# A helical minibinder against an EthD family reductase

A phenylalanine stands at the center of this site, on a helix of an EthD family reductase from a Planctomycetota bacterium. Around it lie alanines, prolines, a methionine and a largely nonpolar strand. A 77-residue minibinder covers this surface with two helices and their connecting loop.

Target sequence: MFRLTAVYPAADGAKFDWDYYTTKHFDLVREACGPHGLVAAGAVQCVPGPDGSSPPYVAVANIDFESAEKFAAAFPVAAPILMGDIPNFTTIQPIITVGPVHS

Starting binder sequence: EDEFMEILENAPKALQFMKDNGYDRSVYDVFRVFLEIIEEKLRDNEASEEVWELFRELKREFEEDEKELFGDEAEEQ

Predicted structure:
Amino acid sequence: MFRLTAVYPAADGAKFDWDYYTTKHFDLVREACGPHGLVAAGAVQCVPGPDGSSPPYVAVANIDFESAEKFAAAFPVAAPILMGDIPNFTTIQPIITVGPVHS
Amino acid sequence: EDEFMEILENAPKALQFMKDNGYDRSVYDVFRVFLEIIEEKLRDNEASEEVWELFRELKREFEEDEKELFGDEAEEQ
Repeated sequence: MFRLTAVYPAADGAKFDWDYYTTKHFDLVREACGPHGLVAAGAVQCVPGPDGSSPPYVAVANIDFESAEKFAAAFPVAAPILMGDIPNFTTIQPIITVGPVHS
Repeated sequence: EDEFMEILENAPKALQFMKDNGYDRSVYDVFRVFLEIIEEKLRDNEASEEVWELFRELKREFEEDEKELFGDEAEEQ
């Protein structure tokens, strides 16, 4: 299994539209990646600490593909679509990483 | 073969999109991983010279963009 992880660092005054993200954006994820061995797509809404402090990240998303080859087939089509949609739900620029999943 | 052609025809558009929108090194590192995966698949599947030419052009464009954006820091880590 091969995973793309997108991490949205917390920033003062930054907005994150969870309704859009969990509906429209993930619809685009499934549409663009689904033909290419998509296994799972989801995100963690990071909660404040016990003292009410902001988490270091507001969101962490994982998009899982059956294999590196499936990820590579999806990437050139999916990347412009999904990255271009980001301004519709947040001003935060994600940090993106990929790799094999060990479990 | 037709899957590789589609991938390599779309990849320059993704690269241009990245350059136009000013994404950071993490996005470019992911593009490099994509190139490495594709190169291995092209080799393993004995791809035609037409496909290899598209790949080499894409890789050249990527390396030029990476150098232009990050300079001598491109090989950091």

All structures and binding effects here come from computation, not measurement. Each step mutates the reference, the best binder so far. The central phenylalanine is the target's Phe75; Phe2 and residues numbered 68 or higher also belong to the target.

## 1. Ile37→Tyr/Lys41→Leu

The Ile37→Tyr/Lys41→Leu form is predicted to perform worse than the reference. Ile37, on the binder's second helix, fits among the target's Phe2, Ala68, Phe71 and Ala72. Tyrosine keeps only Phe2 and Ala68, so its flat ring may suit this spot poorly. Leu41 still meets Glu69 but offers no complementary charge.

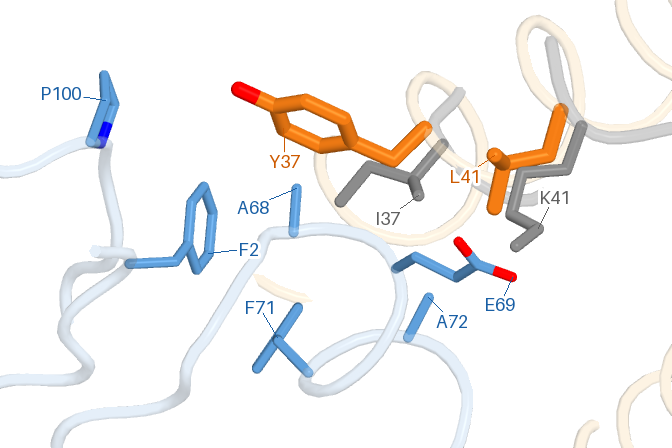
Ile37→Tyr/Lys41→Leu near Phe2, Ala68, Glu69, Phe71 and Ala72, with old side chains gray, new ones orange and target residues blue. Dashes in these pictures mark polar contacts in a single prediction; a bond that most other predictions lack is treated as absent in the text.

## 2. Ile7→Trp/Val27→Tyr

Once Ile7→Trp/Val27→Tyr is introduced, predicted binding weakens. Trp7, on the first helix, reaches only Ala73, as isoleucine does. Tyr27, on the second, keeps Met83, adds Ile96 and hydrogen-bonds to the Pro94 backbone, while the binder's Ile38 leaves Ala72. The added bulk may shift the helices.

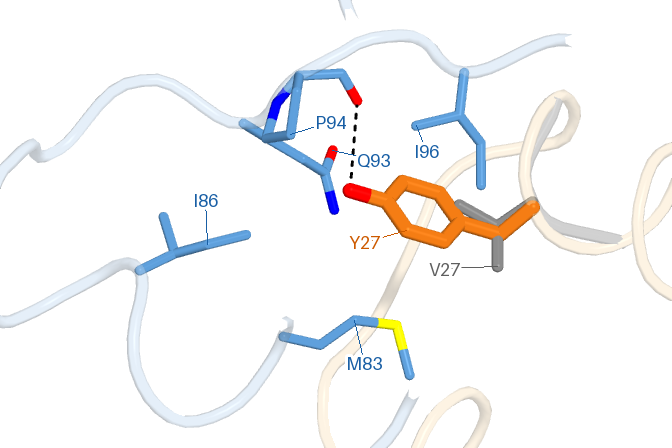
Val27→Tyr beside the target's Met83, Pro94 and Ile96.

## 3. Ile7→Phe/Phe17→Thr

Modeled next is Ile7→Phe/Phe17→Thr, which appears to impair binding. Both first-helix positions keep their partners: Ala73 for residue 7, Pro80 and Met83 for residue 17. Elsewhere contacts rearrange: Tyr23 gains Ile86 and Pro94, but Ala14 loses Pro76, Ile37 loses Phe2 and Ile38 loses Ala72, suggesting a less favorable seating.

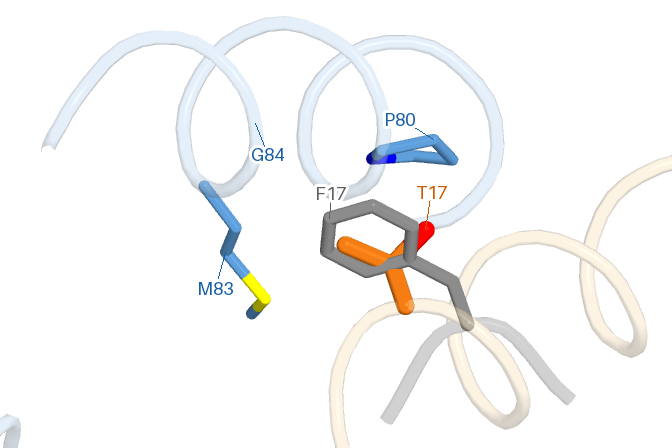
Phe17→Thr beside the target's Pro80, Met83 and Gly84.

## 4. Tyr23→Trp/Val30→Pro

With Tyr23→Trp/Val30→Pro, binding is expected to decrease. In the binder's loop, Trp23 adds Ile86 and Pro94 to the existing Met83 and Gln93 contacts. Val30 spans Phe75 and the strand from Ile96 to Val98, whereas proline misses Thr97. Proline also lacks a backbone amide hydrogen and may distort the second helix.

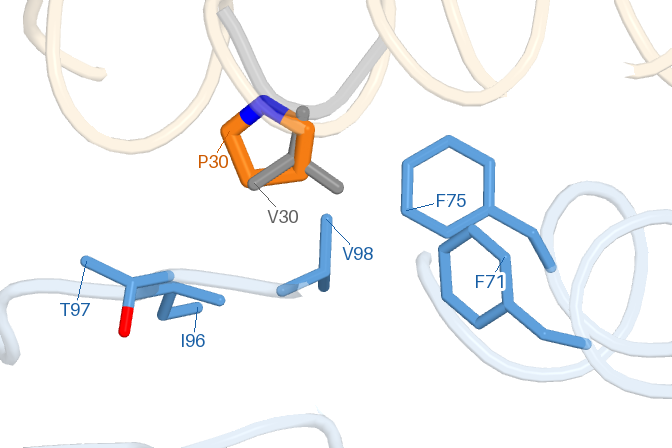
Val30→Pro among the target's Phe75, Ile96, Thr97 and Val98.

## 5. Ala14→Leu/Asp24→Asn

The Ala14→Leu/Asp24→Asn form is predicted to outperform the reference, and replaces it. On the first helix, Ala14 touches Pro76 and Pro80; leucine extends to Phe75 and Ala79 as well, plausibly filling a nonpolar gap. In the loop, Asp24 only grazes the target, whereas Asn24, whose amide can donate as well as accept, hydrogen-bonds to Gln93 and the Pro94 backbone. Either mutation could supply the gain.

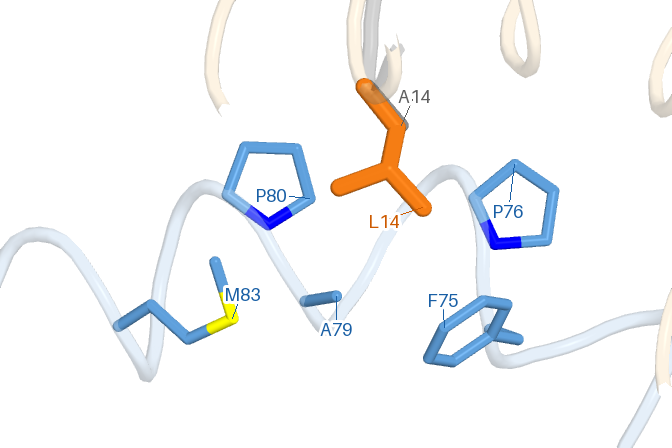
Ala14→Leu among the target's Phe75, Pro76, Ala79 and Pro80.

## 6. Ala11→Gly/Ile38→Val

Once Ala11→Gly/Ile38→Val is introduced, predicted binding is neither tighter nor weaker. Residue 11 merely brushes Pro76 in either form, and the shorter Val38 largely withdraws from Ala72. Both contacts seem peripheral here, and the reference stands.

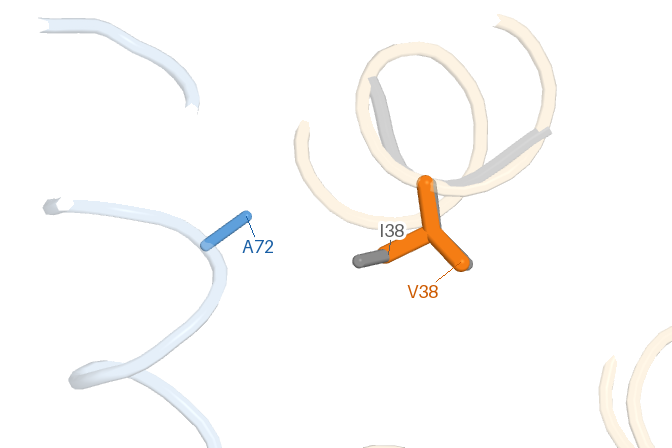
Ile38→Val opposite the target's Ala72.

## 7. Leu14→Val/Phe17→Tyr

In the model, Leu14→Val/Phe17→Tyr appears to impair binding. Valine keeps leucine's partners, though it is smaller and less suited to a helix. Tyr17 retains Met83 but trades Pro80 for Gly84, hydrogen-bonding to its backbone. The binder's Asn10 also loses Val77, and Val27 loses Ile96. The new bond may not repay the looser packing.

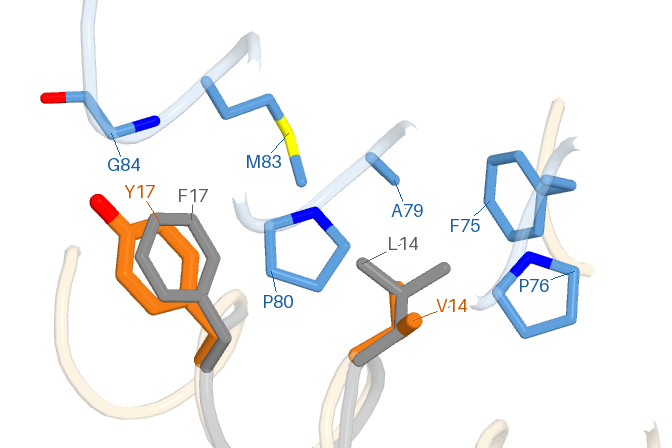
Leu14→Val/Phe17→Tyr along the target's Phe75, Pro76, Ala79, Pro80, Met83 and Gly84.

## 8. Phe17→Lys/Lys41→Arg

For Phe17→Lys/Lys41→Arg, binding is expected to stay level with the reference, which is retained. Lys17 keeps Pro80, perhaps through its aliphatic stem, but loses Met83. Arg41 stays against Glu69 without the salt bridge that lysine makes in the reference. Neither the ring nor the ion pair seems indispensable.

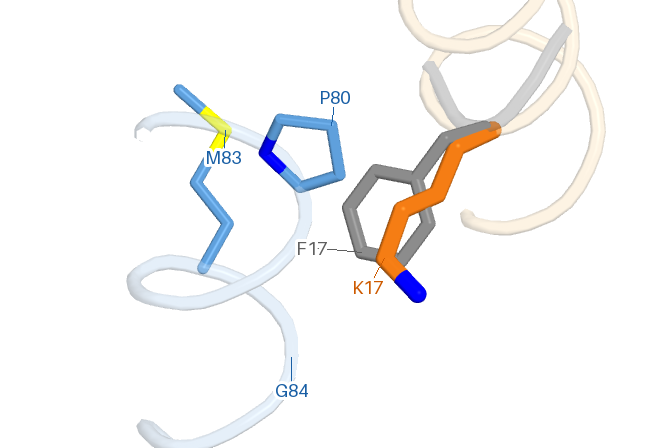
Phe17→Lys near the target's Pro80 and Met83.

## 9. Asn21→Ser/Phe34→Tyr

The Asn21→Ser/Phe34→Tyr form is predicted to perform far worse than the reference. Residue 21 has no lasting target contact in either form. Tyr34 keeps phenylalanine's partners, Ala72, Phe75 and Pro76, but brings a hydroxyl into nonpolar surroundings, where shedding water could be costly. Asn24 also loses its backbone hydrogen bond to Gln93.

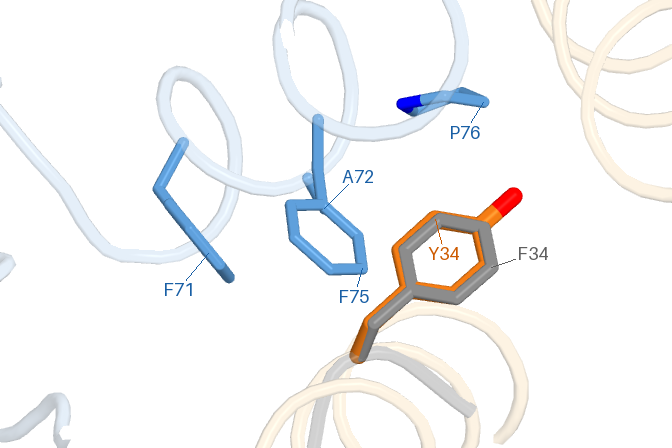
Phe34→Tyr against the target's Ala72, Phe75 and Pro76.

## 10. Ser26→Leu/Phe31→Tyr

Once Ser26→Leu/Phe31→Tyr is introduced, the binder is predicted to hold more weakly. Ser26, early in the second helix, nestles against Ile95 and Ile96 and hydrogen-bonds to the Ile96 backbone. Leucine loses that bond and scarcely reaches either residue, and Asn24 lets go of Gln93. Tyr31 still meets Phe75, so the visible damage lies along the strand and the loop preceding it.

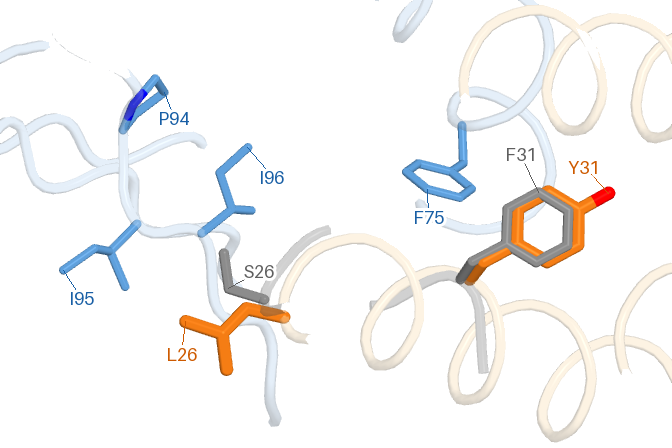
Ser26→Leu/Phe31→Tyr with the target's Phe75, Ile95 and Ile96.

## 11. Phe31→Leu/Phe34→Trp

The modeled Phe31→Leu/Phe34→Trp pair appears to impair binding severely. Leu31 keeps Phe75 but gives up aromatic contact with it. Trp34 adds Phe71 and a hydrogen bond to the Ala72 backbone, yet Leu14 loses Ala79 and Ser26 loses its packing against Ile96. The larger ring may push neighboring parts of the interface apart.

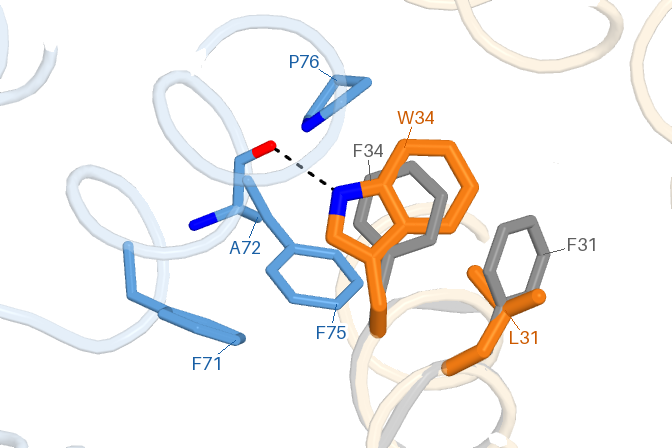
Phe31→Leu/Phe34→Trp beside the target's Phe71, Ala72, Phe75 and Pro76.

## 12. Lys13→Glu/Tyr23→Glu

With Lys13→Glu/Tyr23→Glu, binding is expected to fall sharply, and the binder can no longer be placed reliably on the target. In the reference, Lys13 makes no persistent contact and Tyr23 only skims Gln93, so contacts explain little. Added negative charge on an already acidic binder, or lost support for its loop, might be responsible.

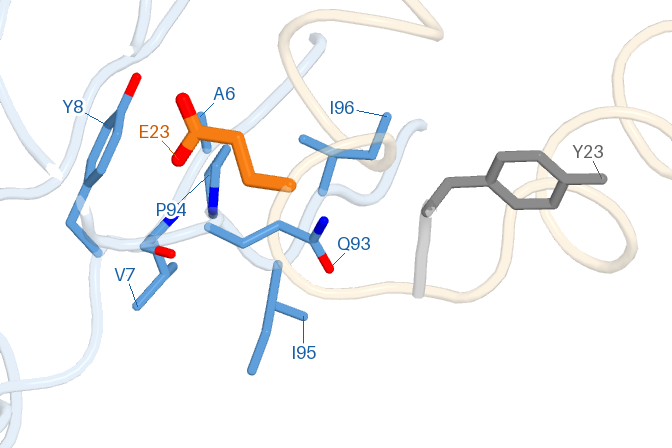
Tyr23→Glu, laid onto the reference's pose, near the target's Gln93, Pro94, Ile95 and Ile96.

## 13. Glu3→Val/Phe31→Leu

The Glu3→Val/Phe31→Leu form is predicted to fare far worse than the reference. Val3 loses only a marginal contact with Ala73, and Leu31 still touches Phe75, so the contacts do not account for the drop. Phe31→Leu also accompanies the large loss in step 11, which casts suspicion on it, although it is never tested alone.

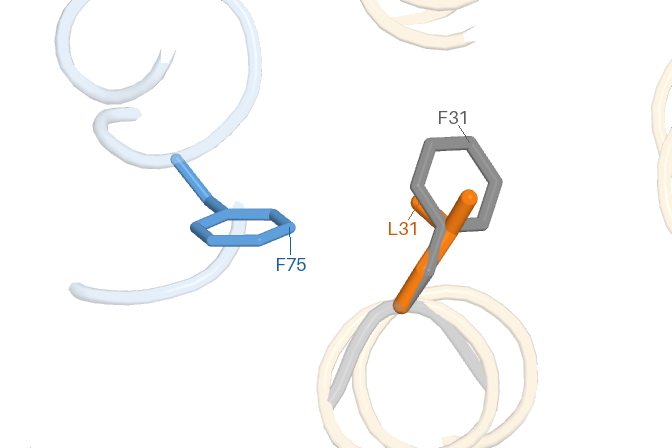
Phe31→Leu facing the target's Phe75.

## 14. Pro12→Lys/Ile38→Val

Once Pro12→Lys/Ile38→Val is introduced, predicted binding tightens, and this variant becomes the reference. Residue 12 has no stable target contact before or after, and Val38 again retreats from Ala72, so the gain is not explained by contacts. Since Ile38→Val belongs to a neutral pair in step 6, Pro12→Lys is the likelier contributor, perhaps by steadying the first helix or offsetting the binder's negative charge.

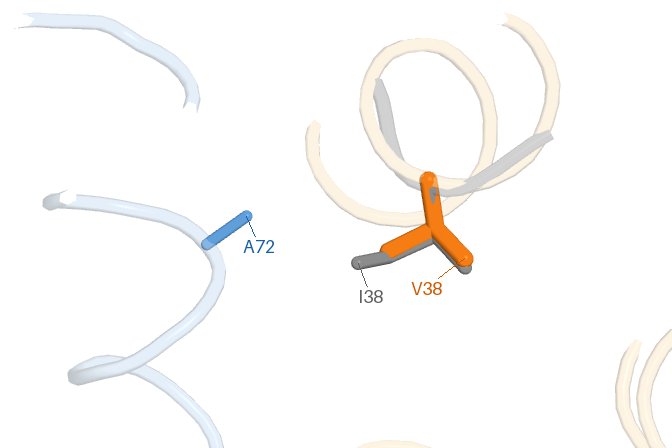
Ile38→Val near the target's Ala72.

## 15. Asn10→Ala/Lys41→Met

Modeling Asn10→Ala/Lys41→Met appears to leave binding unaffected, and the reference stands. Ala10 keeps Pro76 but loses Val77, and neighboring Ala11 slips off Pro76. Met41 lies against Glu69 without a salt bridge. As in step 8, that ion pair seems to add little, possibly because water competes for it.

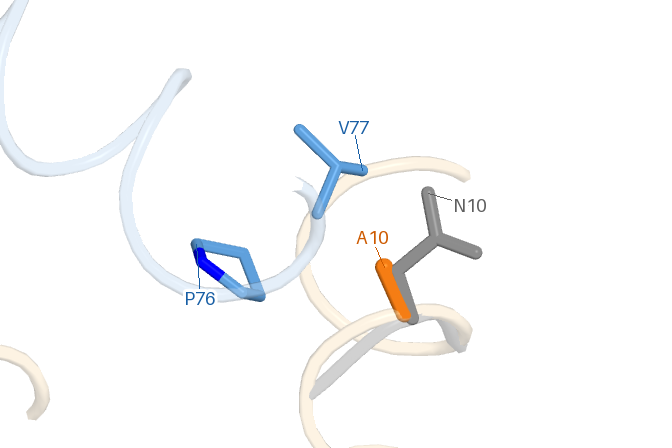
Asn10→Ala beside the target's Pro76 and Val77.

## 16. Val30→Ile/Phe31→Met

For Val30→Ile/Phe31→Met, binding is expected to decrease. Ile30 keeps valine's partners and adds Phe71, while the binder's Val27 loses Ile96. Met31 still meets Phe75, but with a flexible chain in place of a rigid ring. Crowding at position 30 and lost aromatic packing at 31 are both plausible causes.

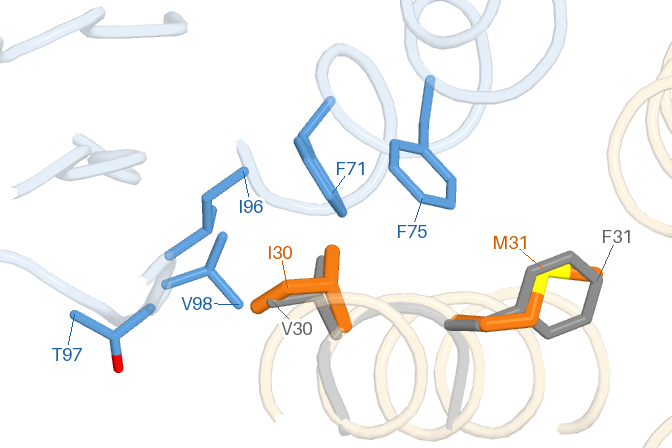
Val30→Ile/Phe31→Met among the target's Phe71, Phe75, Ile96, Thr97 and Val98.

## 17. Ala11→Tyr/Ser26→Lys

The Ala11→Tyr/Ser26→Lys form is predicted to perform far worse than the reference. Tyr11 keeps Pro76 and adds a hydrogen bond to the Ala72 backbone. Lys26 retains Ile95 but loses Ile96 and serine's hydrogen bond, and Asn24 loses its bond to Pro94. Phe31 leaves Phe75, while Phe34 moves from Pro76 toward Phe2, Phe71 and Val98. The larger side chains seem to unseat the second helix.

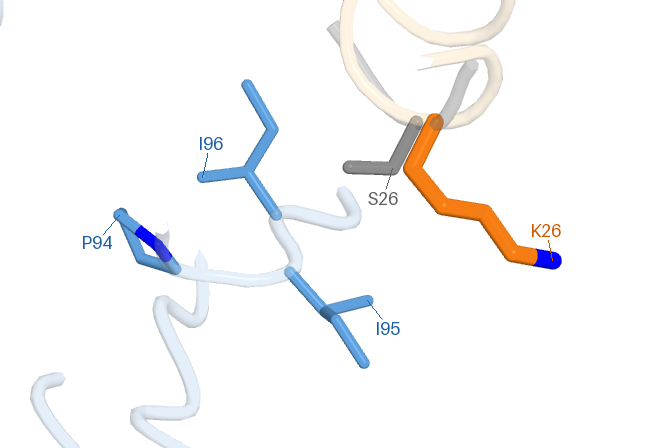
Ser26→Lys beside the target's Pro94, Ile95 and Ile96.

## 18. Asn10→Asp/Phe31→Val

Once Asn10→Asp/Phe31→Val is introduced, predicted binding weakens. Asp10 keeps Pro76 and Val77 but sets a charge beside these nonpolar residues, and Ala11 loses Pro76. Val31 still touches Phe75, with much less surface to offer than a ring. Either mutation could be at fault.

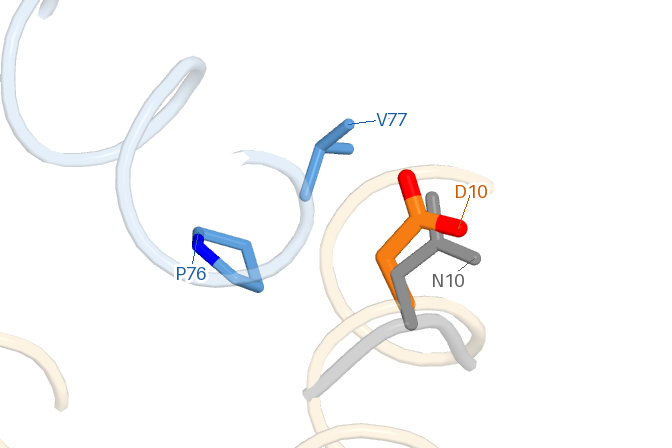
Asn10→Asp beside the target's Pro76 and Val77.

## What the target asks of a binder

The best design comes from step 14 and carries Pro12→Lys/Ala14→Leu/Asp24→Asn/Ile38→Val. It is predicted to bind far better than the starting design, with a confidently modeled interface.

Final binder sequence: EDEFMEILENAKKLLQFMKDNGYNRSVYDVFRVFLEIVEEKLRDNEASEEVWELFRELKREFEEDEKELFGDEAEEQ

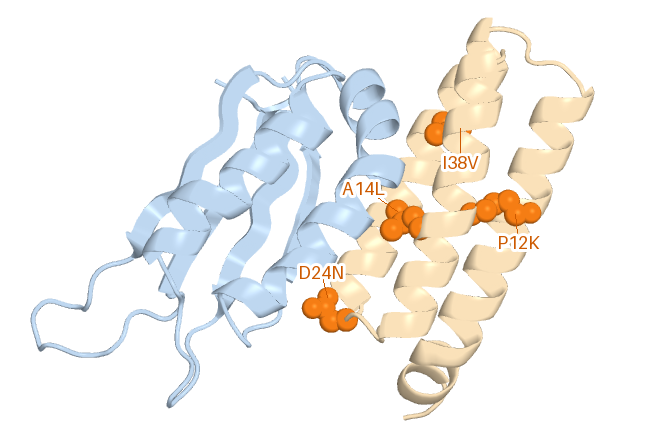
The final complex, with the target pale blue, the binder pale orange and side chains that differ from the start as orange spheres.

Because mutations come in pairs, preferences at single positions remain inferences. The predictions favor a closely fitted nonpolar cluster around the target's Phe75: leucine at binder position 14, valine at 30, and phenylalanine at 31 and 34, with Ile37 alongside against Phe71 and Ala72. Every variant that replaces Phe31 or Phe34 is predicted to bind less well.

Toward the target's strand, they favor compact polar residues that bond to its backbone: Asn24 to Pro94 and Ser26 to Ile96. Positions 10, 17, 38 and 41 tolerate some substitutions, and the salt bridge to Glu69 appears optional. Away from the contact surface, lysine seems preferable to proline at 12.

The predictions argue against proline at 30, larger side chains at 26, 34 and 37, aromatic rings at 7, and glutamates at 13 and 23 together. Extra contacts and hydrogen bonds repeatedly accompany weaker predicted binding, so additions look most promising where they leave the existing fit intact.